Biochemist: The target is a lipocalin-like domain-containing protein from Bacteroidota, and the binder is a 63-residue minibinder.

Target sequence: MLLLGLFCGCTHTETVVYTPPQNIETLIAGDSTKVWKLAKRFNGATRMNMEGCFMSYRQSFTRSKTVSDTNGLHKNCGESVVGQWEITADSIGHHYIKIKSDQYPSLLNQPQDFKLFKILYASQDSLQLSFVHNQFGTRRRITDLLVREDLVVEDRNFHH

Starting binder: MKIIKTYKVRDEDNRKFDLEVFEDDDGKLHASIWGAMWPKIIDEKFDNLDEVIEYLRKNYKFV

Co-folded model of the target and the binder:
Amino acid sequence: MLLLGLFCGCTHTETVVYTPPQNIETLIAGDSTKVWKLAKRFNGATRMNMEGCFMSYRQSFTRSKTVSDTNGLHKNCGESVVGQWEITADSIGHHYIKIKSDQYPSLLNQPQDFKLFKILYASQDSLQLSFVHNQFGTRRRITDLLVREDLVVEDRNFHH
Amino acid sequence: MKIIKTYKVRDEDNRKFDLEVFEDDDGKLHASIWGAMWPKIIDEKFDNLDEVIEYLRKNYKFV
Repeated sequence: MLLLGLFCGCTHTETVVYTPPQNIETLIAGDSTKVWKLAKRFNGATRMNMEGCFMSYRQSFTRSKTVSDTNGLHKNCGESVVGQWEITADSIGHHYIKIKSDQYPSLLNQPQDFKLFKILYASQDSLQLSFVHNQFGTRRRITDLLVREDLVVEDRNFHH
Repeated sequence: MKIIKTYKVRDEDNRKFDLEVFEDDDGKLHASIWGAMWPKIIDEKFDNLDEVIEYLRKNYKFV
């Protein structure tokens, strides 16, 4: 009966292409350096709790195309990554922040020295990224909402 | 490899973490902590969950 439980929610298979603004590099790195913090993280459709490593995480991008983070300043959060970034696109038109680092093969147990972060949205205040977190062969689609470091985020310390 | 168990633990600074336990094809257990972007892999491998719990008791506090 009823459950026409086939709500239009089945549009989850939709592949919307987001084209970033032409000034995307300035949005990411500001005039010289810009620091981002994690406001929300989703594992698939599930919003994750914001504690431990997520609350302290900061990522800095520079106009000179370097990127670094604060992960390694906190015990048990893993090492900081230092590398270079650039914007790339695939044949479909999706755009990515590509981060290249000599640390990635060992850190991620992979042959490649880069990781792609799909850009879902970008503005002066917000950067929404999607990437695959692969841990021992378990693949999880992560969606991050980053905000510039100096922005106050109401209810950032979310817990179920 | 698949997740078979998750433990909630705190370190000496009372920071909370989710520790996930994975089983490989040979039946050995691996553990890691959810990192912001990258996992922290625990170097030890374990034969069973009791060994994981003993490791956690020595190195962390259960929440």

What is the site like?

Structural biologist: The target offers hydrophobic side chains, including F54, Y57, L107, L108, F117 and F131, bordered by loops carrying E51, C53, K75, N76 and F136. All structures and binding effects here are computed, not measured. Substituted residues are always the binder's and their partners the target's. Each trial builds on the best design so far, the incumbent.

Biochemist: Trial 1 is I33L/W34F/A36G/W38P. I33 grazes N76, W34 lies against M48, F54 and H133, A36 meets R41 and Y57, and W38 contacts Y104, L107 and L108. What happens to binding?

Structural biologist: It is predicted to weaken, and no reliable pose emerges. Shrinking both tryptophans probably sacrifices hydrophobic burial.

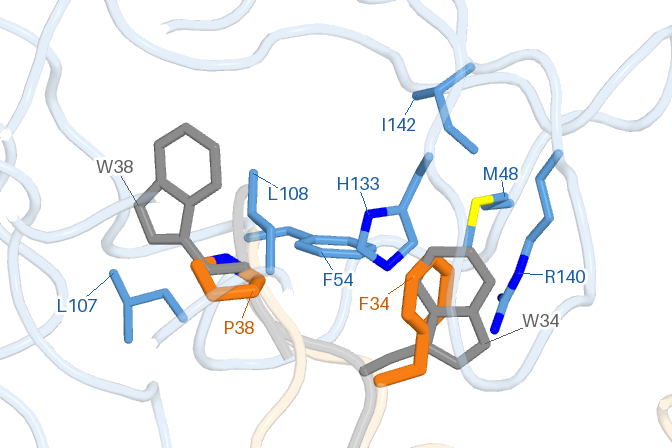
Binder W38P and W34F near target F54, L107, L108 and H133, with old side chains gray, new ones orange and target residues blue. Here and below, any dashes link polar atoms that lie close in one sampled model; a bond that most other predictions lack is treated as absent in the text.

Biochemist: Trial 2 is D13K/W34F. D13 has no lasting partner, and W34 also reaches R140 and I142. How does it compare?

Structural biologist: It probably underperforms, again with uncertain placement. Phenylalanine may cover too little of that surface, though the charge reversal could contribute.

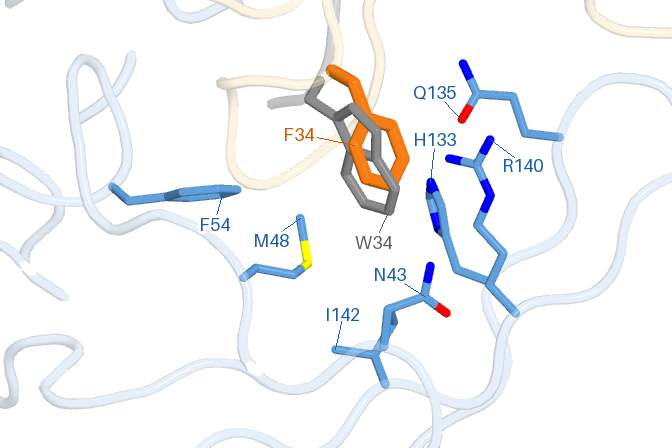
W34F near target M48, F54, H133 and I142.

Biochemist: Trial 3 is E12R/F17L. E12 forms a salt bridge with K75, and F17 rests on C53 and N76. Is the binder less sticky?

Structural biologist: No, about equally sticky in the prediction, so the starting design stays. Neither new residue holds a contact, but a hydrogen bond from binder D18 to target N49 may compensate.

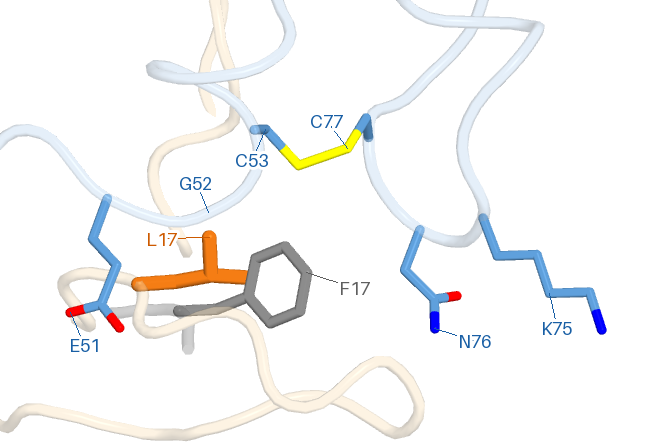
F17L near target C53 and N76.

Biochemist: Trial 4 is F22Y/A36Y/W38F/V63I. F22 contacts Q135 and F136, A36 lies by R41 and Y57, W38 sits against the target's leucines, and V63 has no partner. What is the consequence?

Structural biologist: Predicted binding becomes far stronger, making this the incumbent. Y22 hydrogen-bonds to Q135 and R140, Y36 covers C53 and C77, and F38 adds K115, F117 and F131 to its neighbours, while I63 stays free. The smaller ring at 38 may seat better, but no substitution can claim sole credit.

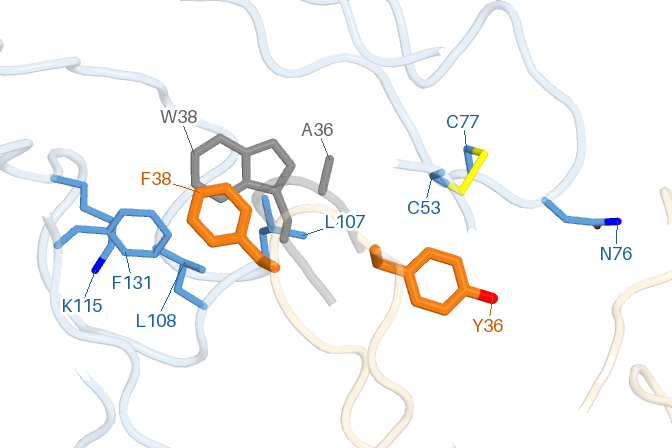
W38F and A36Y near target C53, C77, L108, F117's neighbour K115, and F131.

Biochemist: Trial 5 is D11Y/E12N/D13W/M37L. The acidic trio lies along K75 and N76, while M37 contacts the target's L38, F54 and Y57. Your evaluation?

Structural biologist: It probably falls far short, with no dependable pose. Removing the acids forfeits attraction to K75, and branched leucine may fit less well than flexible methionine.

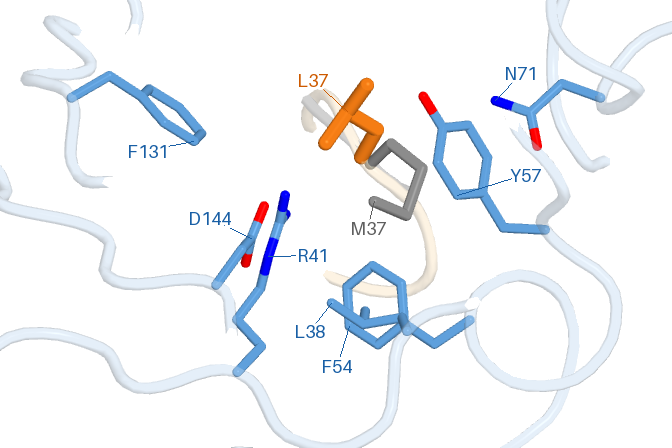
M37L near target L38, F54 and Y57.

Biochemist: Trial 6 is M1K/K16N/Y22H/I41K. M1, Y22 and I41 surround F136, and K16 adjoins E51. Does stickiness drop?

Structural biologist: Yes, sharply in the prediction, and the binder finds no convincing position. Lysines are probably poor replacements for the nonpolar cover around F136.

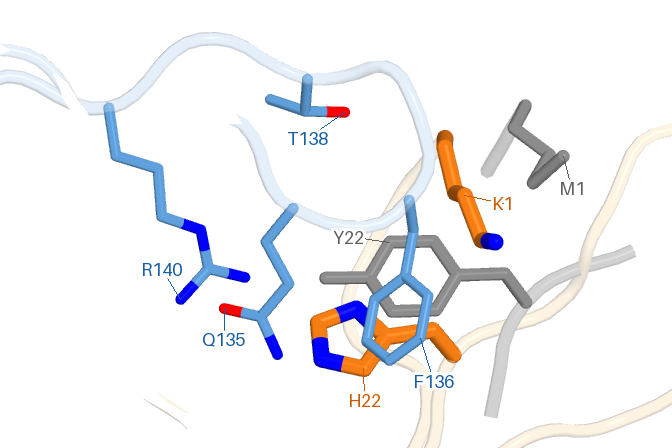
Y22H and M1K near target Q135, F136 and R140.

Biochemist: Trial 7 is E12K/M37P. E12 engages K75 and N76, and M37, besides its packing, has a backbone hydrogen bond to target R41. What does that do?

Structural biologist: Computed binding becomes much weaker. P37 keeps the R41 bond and Y57, and meets N71, but loses L38 and F54. K12 only brushes N76. Since the starting design tolerates E12R alongside F17L, I suspect the proline more.

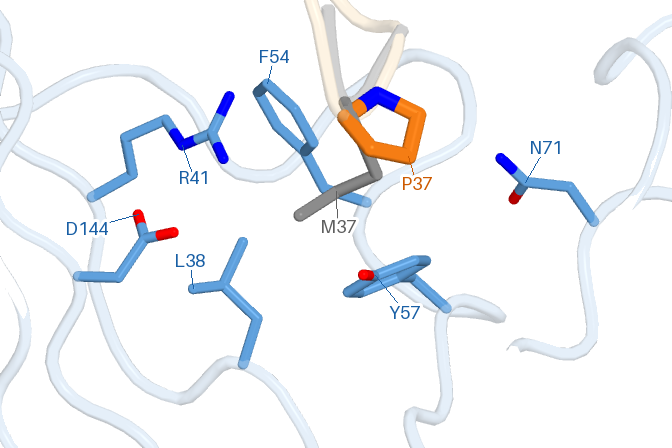
M37P near target L38, R41, F54 and Y57.

Biochemist: Trial 8 is D11Q/F17Y. D11 skims N76, and F17 now lies on G52 and C53. How does it rank?

Structural biologist: Probably far below the incumbent. Q11 has no partner, Y17 keeps only G52, and binder E12 loses its hydrogen bond to N76. These modest changes hardly explain so large a drop.

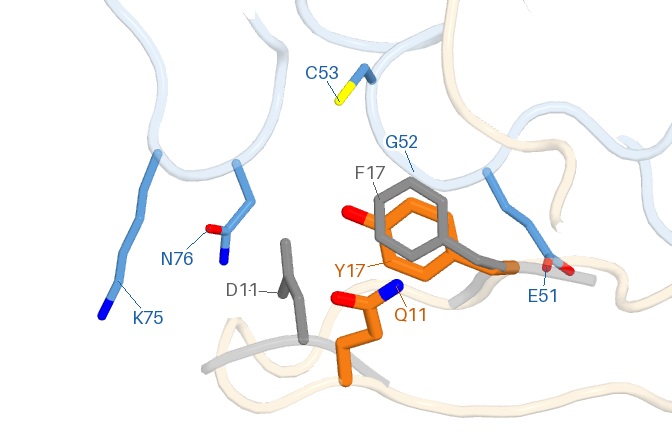
F17Y and D11Q near target G52, C53 and N76.

Biochemist: Trial 9 is K8S/D11L/Y36S/I41T. K8 pairs with E51, D11 borders N76, Y36 covers C53 and C77, and I41 touches F136. Less sticky?

Structural biologist: Yes, much less by prediction, without a trustworthy pose. Serine can replace neither the salt bridge nor the ring's broad surface, and both losses may count.

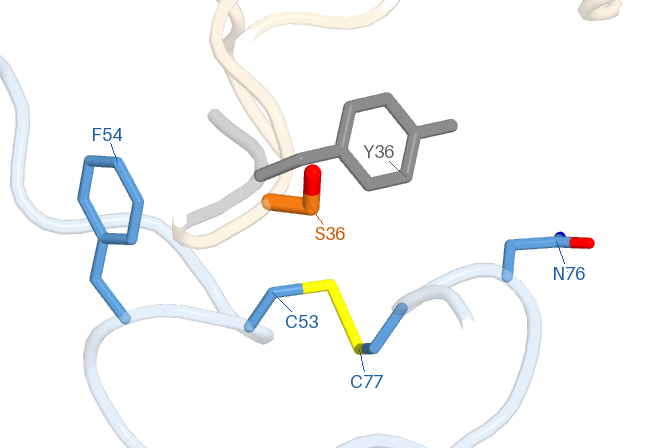
Y36S near target C53 and C77.

Biochemist: Trial 10 is K16Q/W34E/Y36I/P39T. K16 adjoins E51, W34 spans M48, H133 and I142, Y36 covers the cysteines, and P39 meets H133. What follows?

Structural biologist: Binding is expected to weaken greatly, and the pose shifts. E34 forms a salt bridge with R140, I36 turns to R41, F54 and Y57, Q16 reaches H159, and T39 makes only glancing contact. The new ion pair apparently cannot repay the lost aromatic packing.

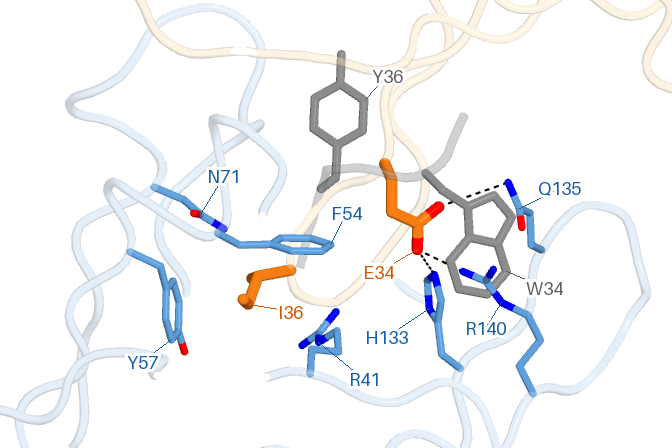
W34E and Y36I near target R41, F54, Y57 and R140.

Biochemist: Trial 11 is W34L/G35D/M37D/E44D. W34 and M37 occupy hydrophobic surfaces, G35 bonds backbone to backbone with C53, and E44 is free. How does it fare?

Structural biologist: It probably underperforms badly, and no credible complex forms in the model. Burying aspartate among nonpolar residues is costly, and position 35 may need glycine's flexibility.

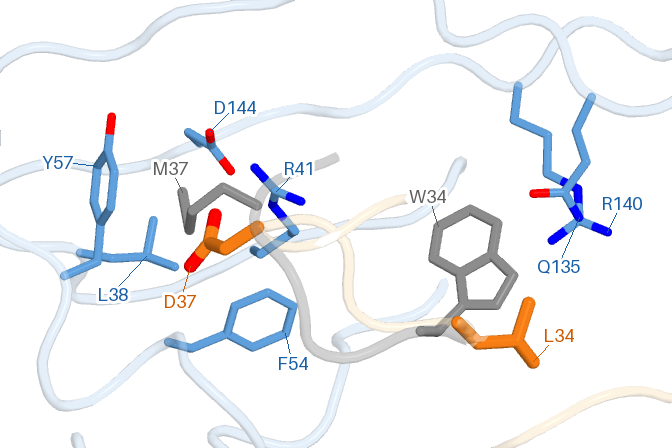
M37D and W34L, laid onto the earlier design's pose, near target L38, F54, Y57 and R140.

Biochemist: Trial 12 is R15K/Y36M. R15 contacts G52 and C77 and hydrogen-bonds to the K75 backbone, while Y36 lies on the cysteines. Does it lose grip?

Structural biologist: Yes, it is predicted to be less sticky. K15 retains only G52, and M36 moves to the target's L38, R41, F54 and Y57. Both leave C77, suggesting that packing elsewhere does not replace contact with this loop.

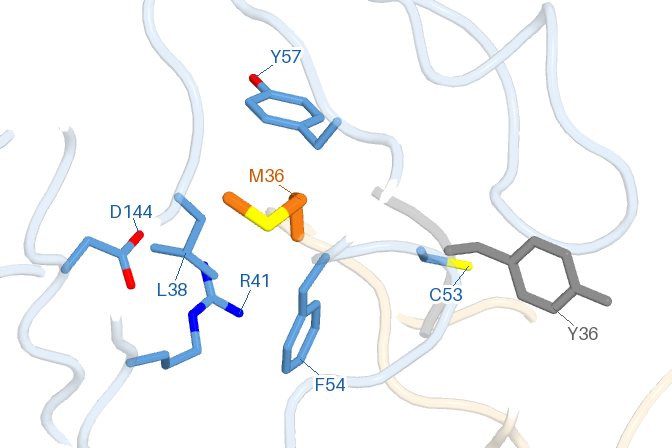
Y36M, with the old binder laid onto the new pose, near target L38, C53, F54 and Y57.

Biochemist: Trial 13 is R15N/F17L/S32H/I41V. R15 and F17 flank G52, S32 hydrogen-bonds to Q135, and I41 touches F136. What is the effect?

Structural biologist: Predicted binding is far weaker, with the pose unresolved. Asparagine lacks arginine's reach, and histidine may crowd Q135.

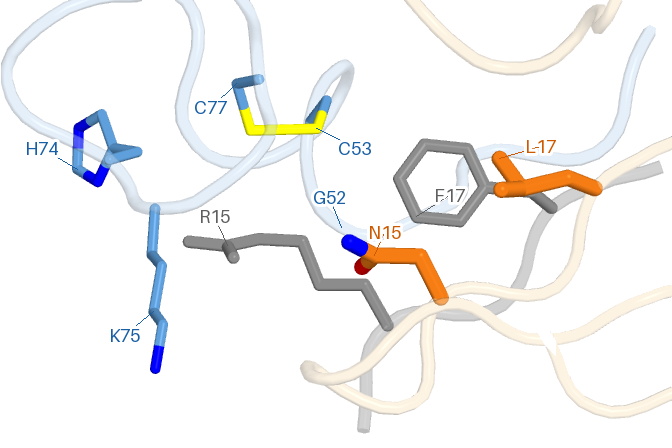
R15N and F17L near target G52, C53, K75 and C77.

Biochemist: Trial 14 is I3L/T6V. I3 grazes R140, and T6 has no lasting partner. How does it compare?

Structural biologist: It probably outperforms the incumbent and takes its place. Neither new residue holds a target contact. Binder I41 gains H133, while Y22 loses its hydrogen bond to Q135. That leaves the gain unexplained, although valine may stabilize the binder's first strand.

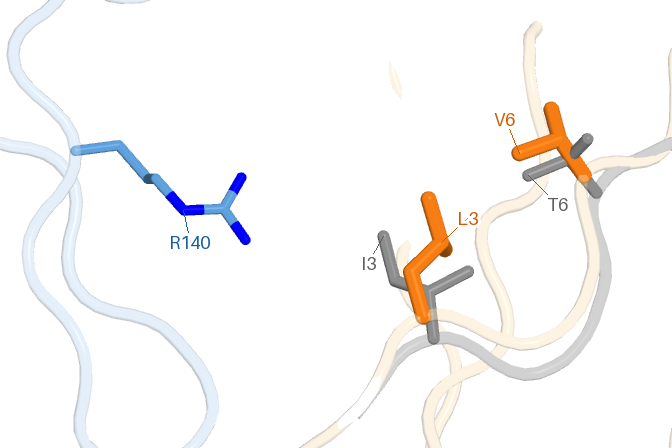
I3L and T6V with target R140.

Biochemist: Trial 15 is D13R/F17L/Y22Q/F38W. D13 now hydrogen-bonds to N76 and Y22 to R140, F17 lies on G52 and C53, and F38 fills the patch around L108 and F117. Less sticky?

Structural biologist: Yes, far less in the model, with no settled pose. Undoing two substitutions from trial 4's set fits a preference for Y22 and F38, but isolates neither.

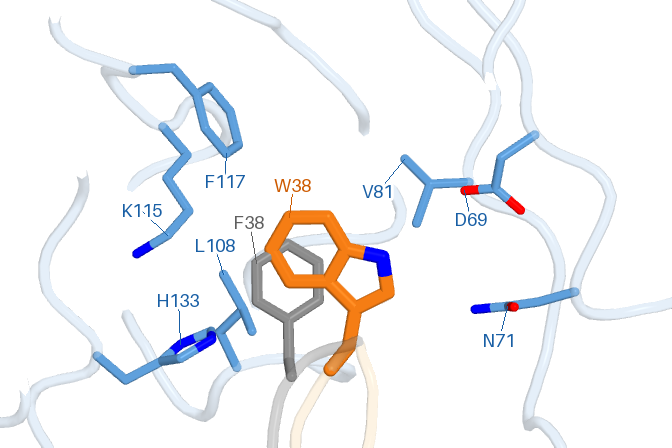
F38W near target L108, K115 and F117.

Biochemist: Trial 16 is F17K/Y36G. Both original rings contact C53. What happens?

Structural biologist: Computed binding weakens severely, and the placement is unreliable. Removing both rings probably leaves that loop with little to rest against.

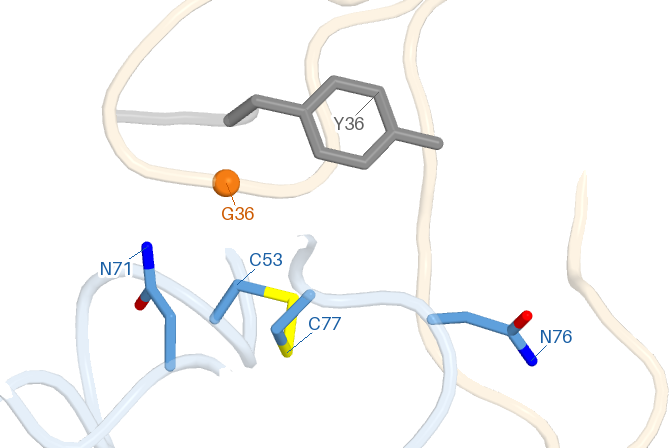
Y36G near target C53 and C77.

Biochemist: Trial 17 is M1L/D11Q/F17K/I41V. M1 touches F136, D11 meets N76, F17 lies on G52 and C53, and I41 spans H133, Q135 and F136. Your assessment?

Structural biologist: It probably underperforms. L1 and Q11 keep their partners, K17 hydrogen-bonds to the N76 backbone, and V41 retains only F136. Thinner packing and lost salt bridges to E51 and K75 may be responsible. A pose survives with K17 here, hinting that Y36G matters in trial 16.

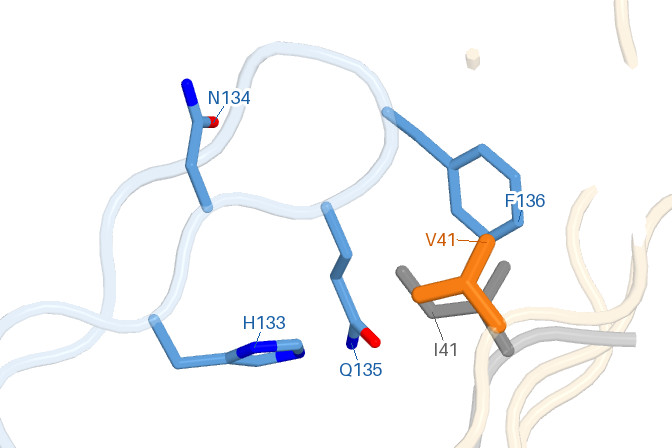
I41V near target H133, Q135 and F136.

Biochemist: Trial 18 is K16E/A31Q. K16 lies against E51 and bonds through its backbone to G52, while A31 skims F136. Does stickiness fall?

Structural biologist: Yes, steeply by prediction, and no clear pose remains. Glutamate probably repels E51, though the bulkier Q31 could also interfere.

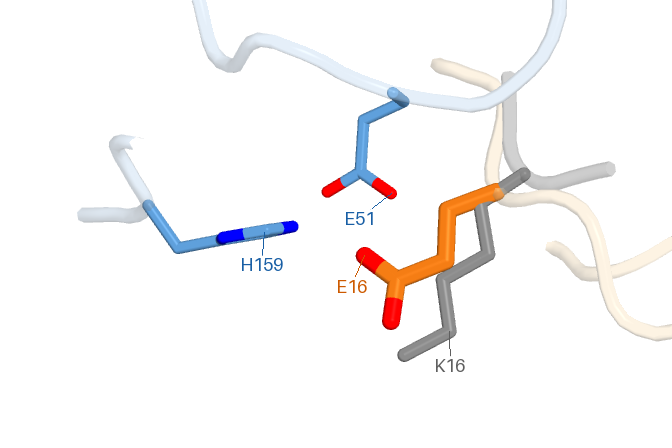
K16E near target E51 and H159.

Biochemist: Which design is best overall?

Structural biologist: The one from trial 14, carrying I3L/T6V/F22Y/A36Y/W38F/V63I. It has a confidently modelled interface and is predicted to bind far better than the starting design.

Its sequence: MKLIKVYKVRDEDNRKFDLEVYEDDDGKLHASIWGYMFPKIIDEKFDNLDEVIEYLRKNYKFI

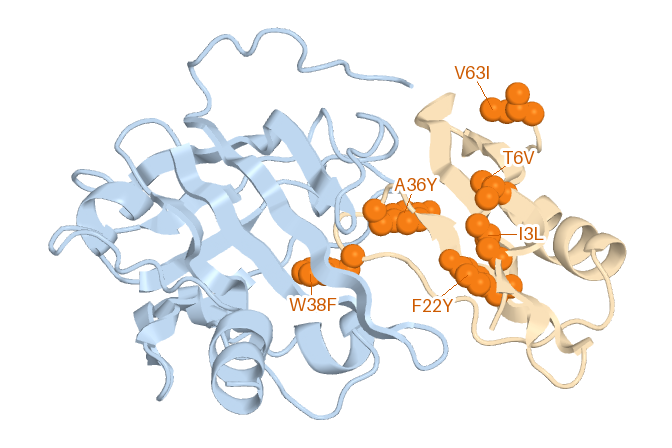
The whole final complex, with the target pale blue, the binder pale orange and side chains that differ from the start as orange spheres.

Biochemist: So what does this target want?

Structural biologist: The predictions favor a largely hydrophobic stretch on the binder: a broad tryptophan at 34, glycine at 35, tyrosine at 36 over the cysteines, flexible methionine at 37, and phenylalanine at 38 against the leucine and aromatic patch. Around target F136 they favor nonpolar M1 and I41, with Y22 bonding to R140 and a small S32 bonding to Q135. Along the other loops they favor R15 and F17 by G52, with lysines at 8 and 16 near acidic E51.

They argue against shrinking the rings at 34 and 36, putting charges on the hydrophobic contacts, placing proline at 37 or 38, and adding an acid beside E51. Because the substitutions come in groups, each single preference remains an inference.